# Substitutions in a minibinder against bacterial tRNA(adenine(34)) deaminase

The target is bacterial tRNA(adenine(34)) deaminase.

Target sequence: MLSNFNELDHEYFMGEALKEAENAGKRGDRAIGTVIVHHNEIIARGSNKIESYDNNLLHAEIDAMNKCGSYLRKHARECVIYTTVEPCIMCLSSIVMGNIRSVVYAREDKYMNMKPFIQSNPYIEKRVHHYLGEYWKKILLIY

Starting binder sequence: MRWKDMSPEARAARKQRFYAARDYVENLPLNGKGPRTNEGELAMVPKAVAIIMAGSPEEVRRLLQ

The two are predicted to dock like this:
């Protein structure tokens, strides 16, 4: 389990993921970006490339993970994946199978409804140690 | 600039700009498009990045207008 998760500068790394989202939007892709972080260093950056590469599987998370596959084979459990929109079924499954246990996202995807998906599958629930989404959710709006 | 090359003051200021960008974008009316649509995200992301990466308090104030 990643013991320093709460000490990481989640806002900094989400800001870097937002820069990747902006790059995607400028290309005409969906404005979604991802960074993968180990030891406070960004080891990979990804962005949505579905339209640019004519490939429905090229989500930002998949793009980032594909850029550091060998690294993840050795270090994934110590990594955090930061992504600007909550990972879909494909991406969360790929994150789990890639041995990343810590996920931070900015925007919830209410249509994908991933929290019940995680909770109802013991294999996935056991392998998702951090699933934090508050960074575009205004927590202080609770009245 | 990498996280480790930033001073504690620069990190704190950047975190404050992140929260300012979040607050601005979450409250922005996007002519019915909303912040959680593809069109809303395309409209909001450049503004959020500009606020987070602003070089001065004056630039932040201008961006928040």
């Amino acid at each position: 389990m990643l013991s320093n998760f709460n000490e990481l500068d989640h806002e900094y790394f989400m800001g870097e993921a937002l820069k990747e989202a902006e790059n995607a939007g400028k290309r005409g892709d969906r404005a979604i970006g991802t960074v993968i972080v180990h030891h406070n260093e960004i080891i990979a950056r990804g962005s949505n490339k579905i339209e640019s590469y004519d490939n429905n599987l090229l989500h930002a998370e998949i793009d980032a993970m594909n850029k550091c596959g060998s690294y993840l084979r050795k270090h994934a459990r110590e990594c955090v994946i930061y992504t600007t929109v909550e990972p879909c079924i494909m991406c969360l499954s790929s994150i789990v199978m890639g041995n990343i246990r810590s996920v931070v996202y900015a925007r919830e995807d209410k249509y994908m409804n991933m929290k019940p998906f995680i909770q109802s599958n013991p294999y996935i629930e056991k392998r998702v140690h951090h699933y934090l989404g508050e960074y575009w959710k205004k927590i202080l709006l609770i009245y | 600039m990498r996280w480790k090359d930033m001073s504690p003051e620069a990190r704190a200021a950047r975190k404050q700009r992140f929260y300012a960008a979040r607050d601005y974008v979450e409250n922005l009316p996007l002519n019915g498009k909303g912040p959680r649509t593809n069109e809303g995200e395309l409209a909001m992301v450049p503004k959020a990045v500009a606020i987070i990466m602003a070089g001065s308090p004056e630039e932040v104030r201008r961006l928040l207008q």

All structures and binding outcomes described here are computed, and none is measured.

## Trial 1: Y19A

Y19A is predicted to strongly disfavor complex formation relative to the starting sequence, which remains the working design. Binder Tyr19, in the first helix, lies against target Glu11 and hydrogen-bonds to it. Alanine has neither the ring nor the hydroxyl, and their loss plausibly explains why the variant cannot be placed reliably on the target.

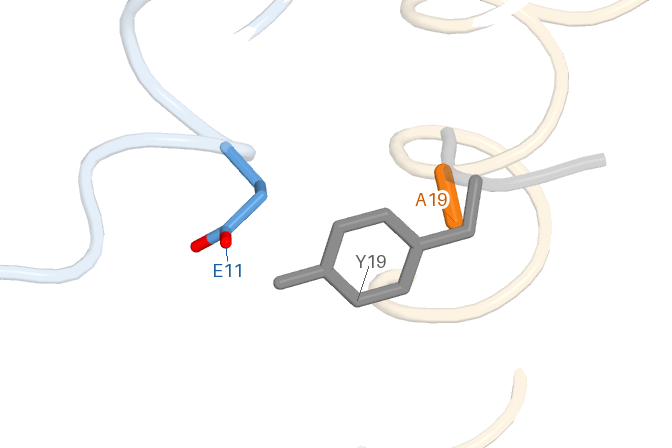
Y19A laid onto the earlier pose, with the old side chain in gray, the new one in orange and target Glu11 in blue. These views use one predicted model apiece and draw its polar contacts as dashes; the text goes by what most predictions agree on, which may be fewer bonds.

## Trial 2: V49W

In terms of predicted binding, V49W makes the binder far inferior to the working design. Binder Val49, in the second helix, rests against Leu18, Lys19 and Glu22 of a target helix. With tryptophan the binding mode becomes uncertain, suggesting that the space between these helices suits a small branched side chain but cannot hold an indole.

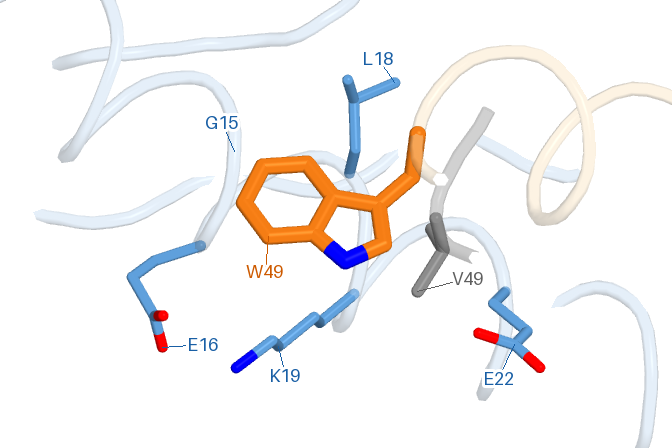
V49W beside target Gly15, Glu16, Leu18, Lys19 and Glu22.

## Trial 3: D23Y

The expected effect of D23Y on affinity is detrimental. Asp23, in the binder's first helix, only grazes target Lys138, and tyrosine finds no lasting partner. The binder shifts: its Arg14 gains contacts with target Asp9 and Glu11, and its Phe18 with target Leu18. However, hydrogen bonds from binder Trp3 to target Asp9 and Tyr12, and from binder Arg14 to the Tyr12 backbone, disappear. These losses may outweigh the gains.

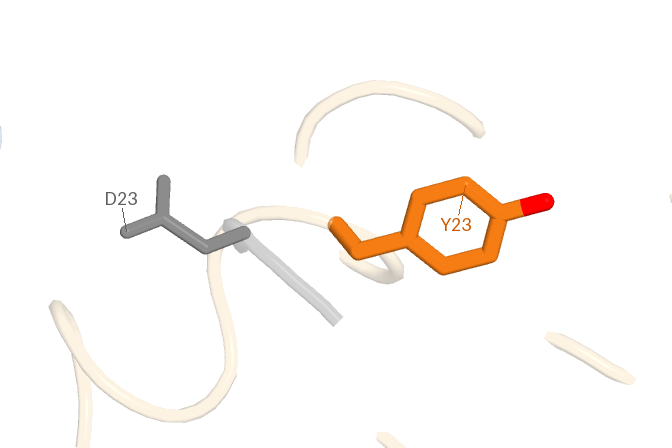
D23Y with the old binder laid onto the new pose and no target residue near enough to draw.

## Trial 4: A48W

A48W is expected to weigh heavily against complex formation. Binder Ala48, in the second helix, makes only glancing contact with target Trp136. A larger side chain could in principle extend that contact, but tryptophan leaves no dependable model of the complex, probably because there is too little room for it.

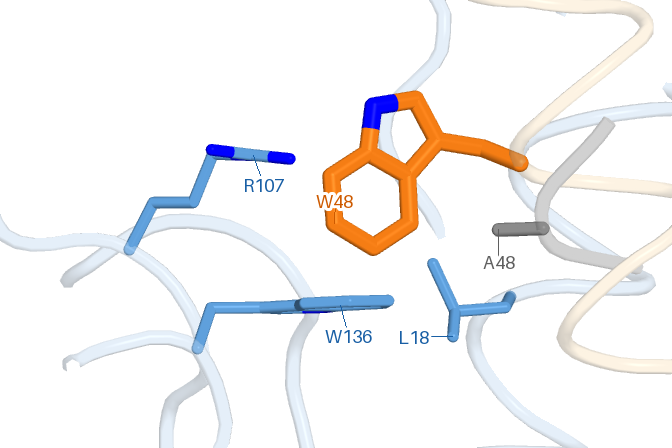
A48W laid onto the earlier pose, near target Leu18, Arg107 and Trp136.

## Trial 5: M1V and R14Q

M1V with R14Q makes the binder far inferior to the working design in modelled binding. Binder Met1 hydrogen-bonds to target Tyr12 through its backbone. Arg14, in the binder's first helix, packs against that tyrosine, bonds to its backbone and forms a salt bridge with target Glu16. The variant has no well-defined placement. Valine retains the backbone groups whereas glutamine loses the charge, so R14Q is the likelier cause, although the pair does not isolate it.

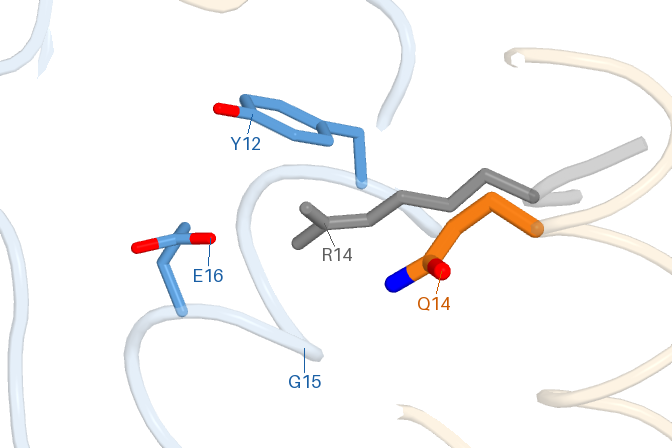
R14Q beside target Tyr12, Gly15 and Glu16.

## Trial 6: R22N

The predicted effect of R22N on affinity is severely detrimental. Binder Arg22 extends from the first helix to lie against target Tyr135 and Trp136. Asparagine only brushes target Trp136 and Lys138, and the binder moves. Arginine's length and flat, cationic end suit aromatic surfaces, which a short amide presumably cannot cover.

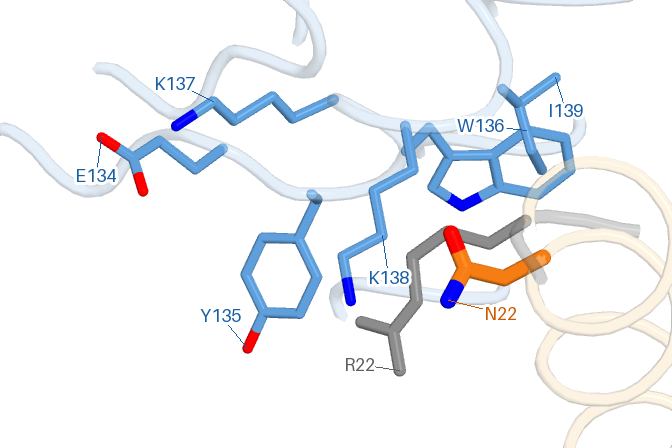
R22N near target residues Glu134 to Ile139.

## Trial 7: P35Y and V45W

P35Y and V45W together are predicted to leave complex formation essentially unaffected, and neither is kept. Binder Pro35, in a loop, skims target Arg107, while tyrosine makes no persistent contact. In the second helix, binder Val45 contacts target Ala21, Glu22 and Ala31. Tryptophan keeps Ala31, adds a hydrogen bond to its backbone and exchanges the others for target Leu18, in what may be an even trade.

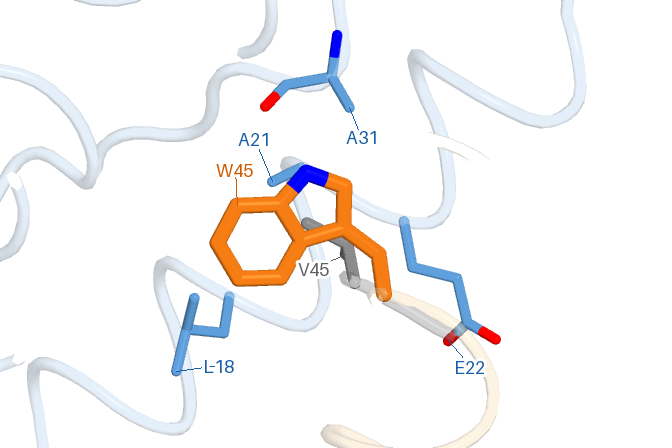
V45W among target Leu18, Ala21, Glu22 and Ala31.

## Trial 8: E41Q

For binding the target, E41Q is predicted to leave the binder well below the working design. Binder Glu41, in the second helix, lies against target Arg107. Glutamine is almost the same size but neutral, and with it the complex is no longer modelled convincingly. Negative charge therefore appears important beside this arginine.

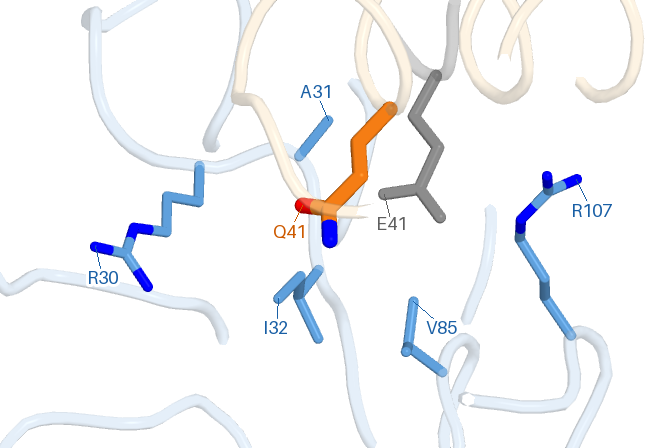
E41Q with target Arg30, Ala31, Ile32, Val85 and Arg107.

## Trial 9: P29Y

The computed effect of P29Y on affinity is beneficial, and the variant becomes the working design. Binder Pro29, late in the first helix, has no stable contact with the target, whereas tyrosine reaches target Ile142. Binder Glu26 loses its contact with target Trp136, but the new packing of a ring against a hydrophobic side chain may more than compensate.

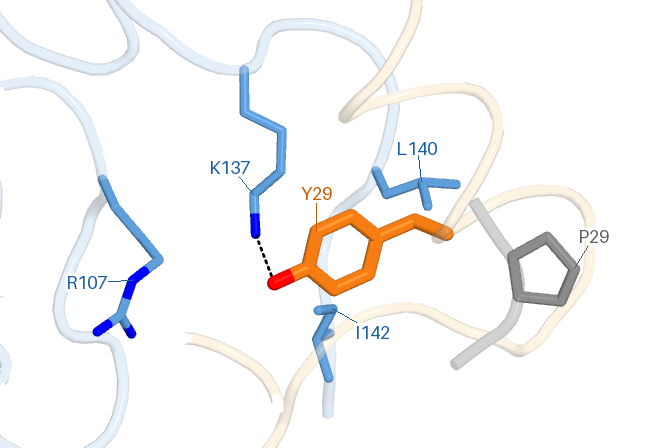
P29Y with the old binder laid onto the new pose, near target Arg107, Lys137, Leu140 and Ile142.

## Trial 10: Y19R

Y19R is computed to strongly disfavor complex formation. Binder Tyr19 still packs against target Glu11 and hydrogen-bonds to it. Although arginine could pair with a glutamate, the variant yields no trustworthy arrangement. Taken with Y19A, this suggests that the site depends on tyrosine's shape and hydroxyl placement, for which opposite charge is no substitute.

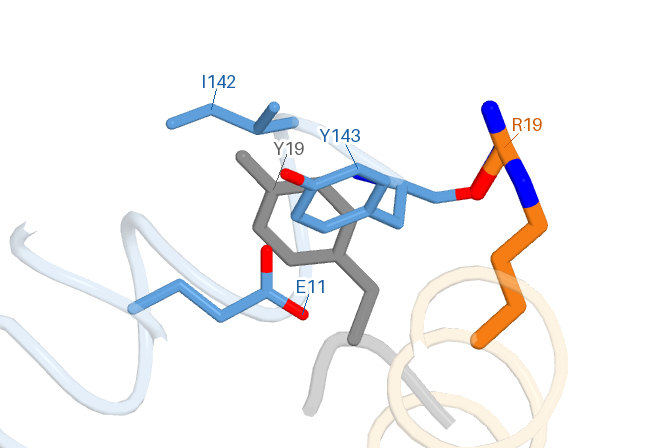
Y19R near target Glu11, Ile142 and Tyr143.

## Trial 11: F18N and V25L

In predicted binding, F18N with V25L makes the binder much poorer than the working design. In the first helix, binder Phe18 contacts target Glu11, Met14, Tyr135 and Trp136, and binder Val25 also meets Trp136. The variant's position on the target is unresolved. A small polar residue would probably leave this largely hydrophobic patch uncovered, though the leucine may also contribute.

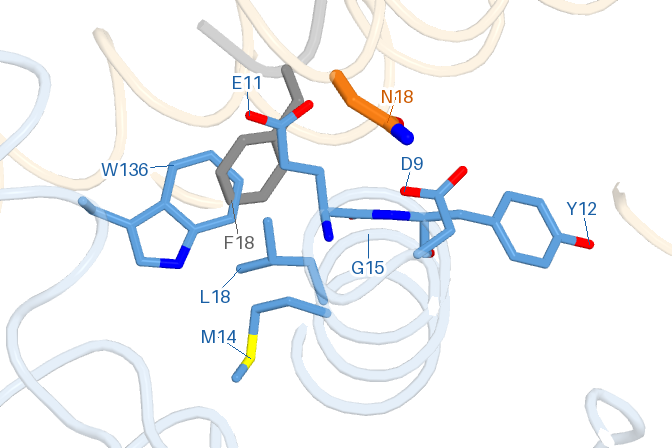
F18N among target residues including Glu11, Met14, Leu18 and Trp136.

## Trial 12: F18H and A48F

The expected effect of F18H with A48F on affinity is highly detrimental. Binder Phe18 and Ala48 both touch target Trp136 in the working design, and no reliable complex emerges once they are replaced. Histidine is more polar than the ring it replaces, while phenylalanine at position 48 may crowd the site, as suspected for tryptophan. Either could be responsible.

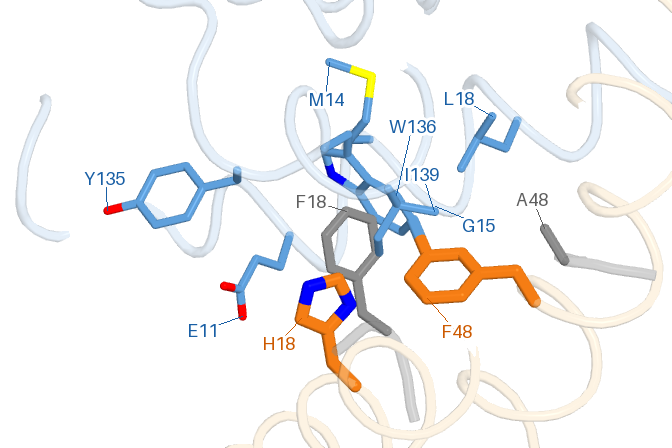
F18H and A48F near target residues including Met14, Leu18, Tyr135 and Trp136.

## Trial 13: R14E and K15R

R14E and K15R together are predicted to greatly disfavor complex formation. Binder Arg14 and Lys15 form salt bridges with target Glu16 and Glu11, respectively, and the variant has no clear binding mode. K15R preserves charge, whereas R14E brings a carboxylate to an acidic surface. Repulsion is a reasonable explanation, but the two effects are not separated.

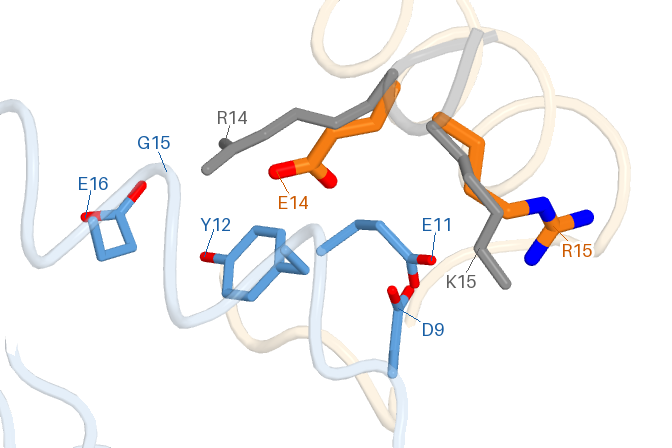
R14E and K15R laid onto the earlier pose, beside target Asp9, Glu11, Tyr12, Gly15 and Glu16.

## Trial 14: E41R

E41R makes the binder far inferior to the working design in computed binding. Binder Glu41 now forms a salt bridge with target Arg107, whereas arginine holds no consistent contact. The binder shifts, separating its Asn38 from target Arg30 and its Val45 from target Ala31. Both removing and reversing the charge fare poorly, which supports a need for an acid here.

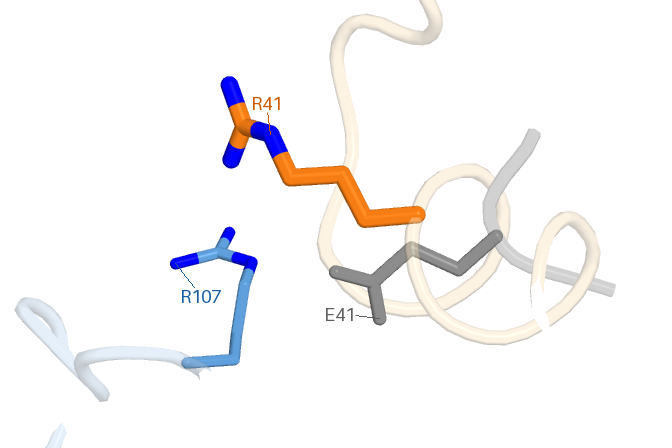
E41R beside target Arg107, with the old binder laid onto the new pose.

## Trial 15: Y29F

The modelled effect of Y29F on affinity is strongly detrimental. Phenylalanine fails to maintain the contact of binder Tyr29 with target Ile142, and binder Asn38 no longer packs against target Arg30. The hydroxyl seems to matter, but it has no identified hydrogen bond to the target, so the contacts do not fully explain the size of the loss.

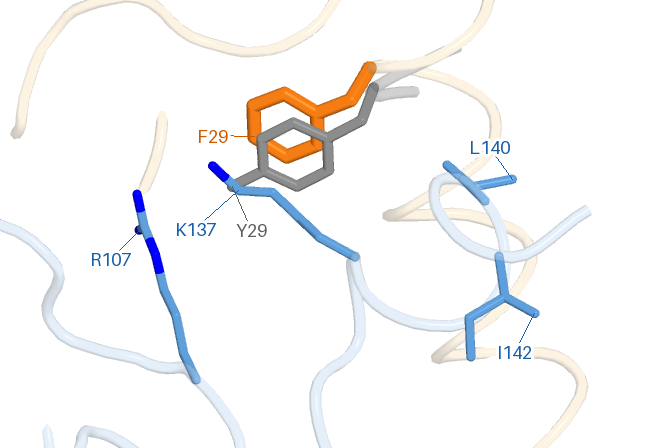
Y29F near target Arg107, Lys137, Leu140 and Ile142.

## Trial 16: Y19M and E26F

Y19M with E26F is expected to sharply disfavor complex formation. Beforehand, binder Tyr19 engages target Glu11 and binder Glu26 rests on target Ile139; afterwards the binder cannot be positioned with confidence. Methionine cannot reproduce tyrosine's hydrogen bond, consistent with the other losses at position 19, although E26F may share the responsibility.

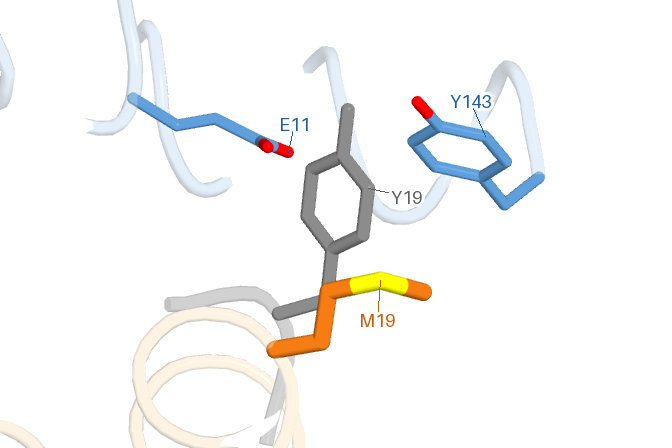
Y19M beside target Glu11 and Tyr143.

## Trial 17: V25I and P46S

In terms of predicted binding, V25I with P46S makes the binder far superior to the working design, and both substitutions are carried forward. Binder Ile25 keeps valine's contact with target Trp136. In the second helix, binder Ser46 lies against target Glu22 as proline does, but adds a hydrogen bond to it.

Nearby, binder Glu41 gains packing against target Ala31 and a hydrogen bond to its backbone, and binder Leu42 reaches target Glu22. Binder Asn38 loses target Arg30, and binder Lys4 loses its packing against target Glu41. The new bonds, the removal of a helical proline and isoleucine's extra bulk could all help, so neither substitution can be credited alone.

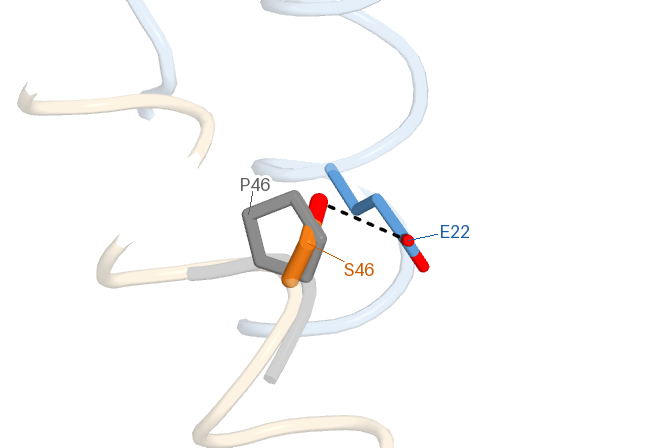
P46S beside target Glu22.

## Trial 18: R14I

The predicted effect of R14I on affinity is severely detrimental. Isoleucine scarcely reaches target Tyr12, losing arginine's hydrogen bond to that backbone and its salt bridge with target Glu16. Binder Met1 and Trp3 also lose their backbone bonds to Tyr12, and Trp3 leaves target Phe13, while binder Met53 gains target Lys19. Arg14 thus appears to help seat the binder's N-terminal loop.

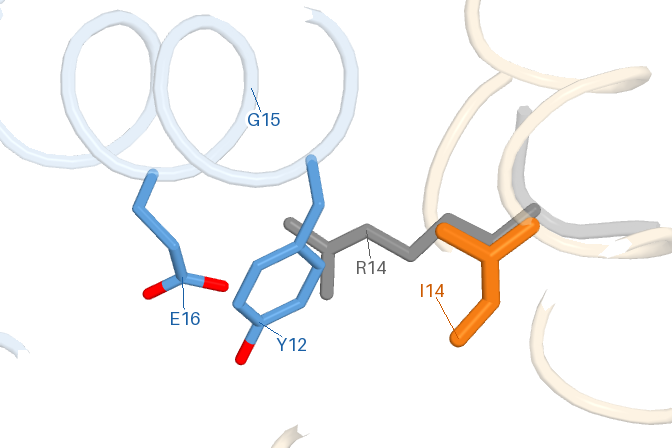
R14I near target Tyr12, Gly15 and Glu16.

## Trial 19: W3Y and R36K

W3Y and R36K together are expected to leave complex formation about unchanged, and they are not adopted. Like tryptophan, binder Tyr3 hydrogen-bonds to target Asp9, bonds through its backbone to target Tyr12, and packs against both as well as target Phe13 and Asn40. Either polar aromatic seems adequate. At binder loop position 36, neither arginine nor lysine engages the target steadily.

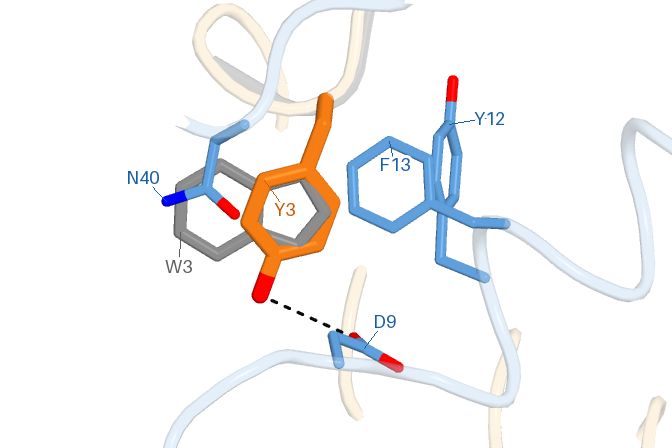
W3Y among target Asp9, Tyr12, Phe13 and Asn40.

## The design with V25I, P29Y and P46S

The best design overall carries V25I, P29Y and P46S. It is predicted to bind far better than the start, with a confidently modelled interface.

Final binder sequence: MRWKDMSPEARAARKQRFYAARDYIENLYLNGKGPRTNEGELAMVSKAVAIIMAGSPEEVRRLLQ

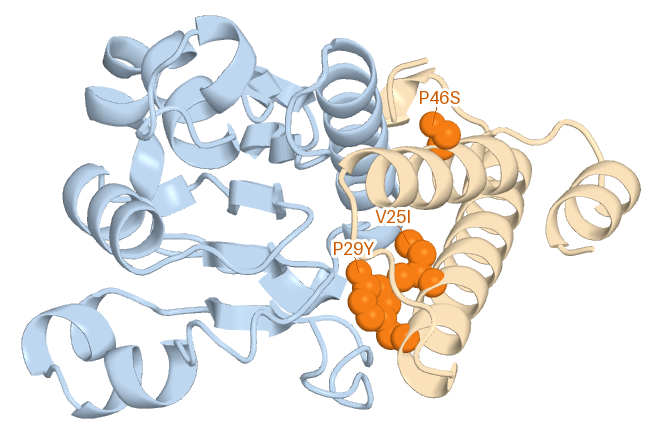
The final complex, with the target in pale blue, the binder in pale orange and the side chains changed by V25I, P29Y and P46S as orange spheres.

The predictions favor a binder that meets the target's acidic N-terminal region with Arg14, Lys15 and Tyr19, supported by tryptophan or tyrosine at position 3. They favor keeping the nonpolar ring of binder Phe18 against target Met14, and the long Arg22 and branched Ile25 against target Trp136. Binder position 29 prefers tyrosine, which in the final model lies against target Arg107 rather than Ile142.

On the second helix, the predictions favor an acid at binder position 41, where glutamate bridges target Arg30 and Arg107. Binder Leu42, Val45 and Val49 supply hydrophobic packing around target Glu22, and Ser46, introduced alongside Ile25, supplies a hydrogen bond. The changes to avoid are large aromatics at binder positions 48 and 49, loss of charge at 14 or 41, a short side chain at 22, replacement of either Tyr19 or Tyr29 and, less certainly, a polar residue at 18.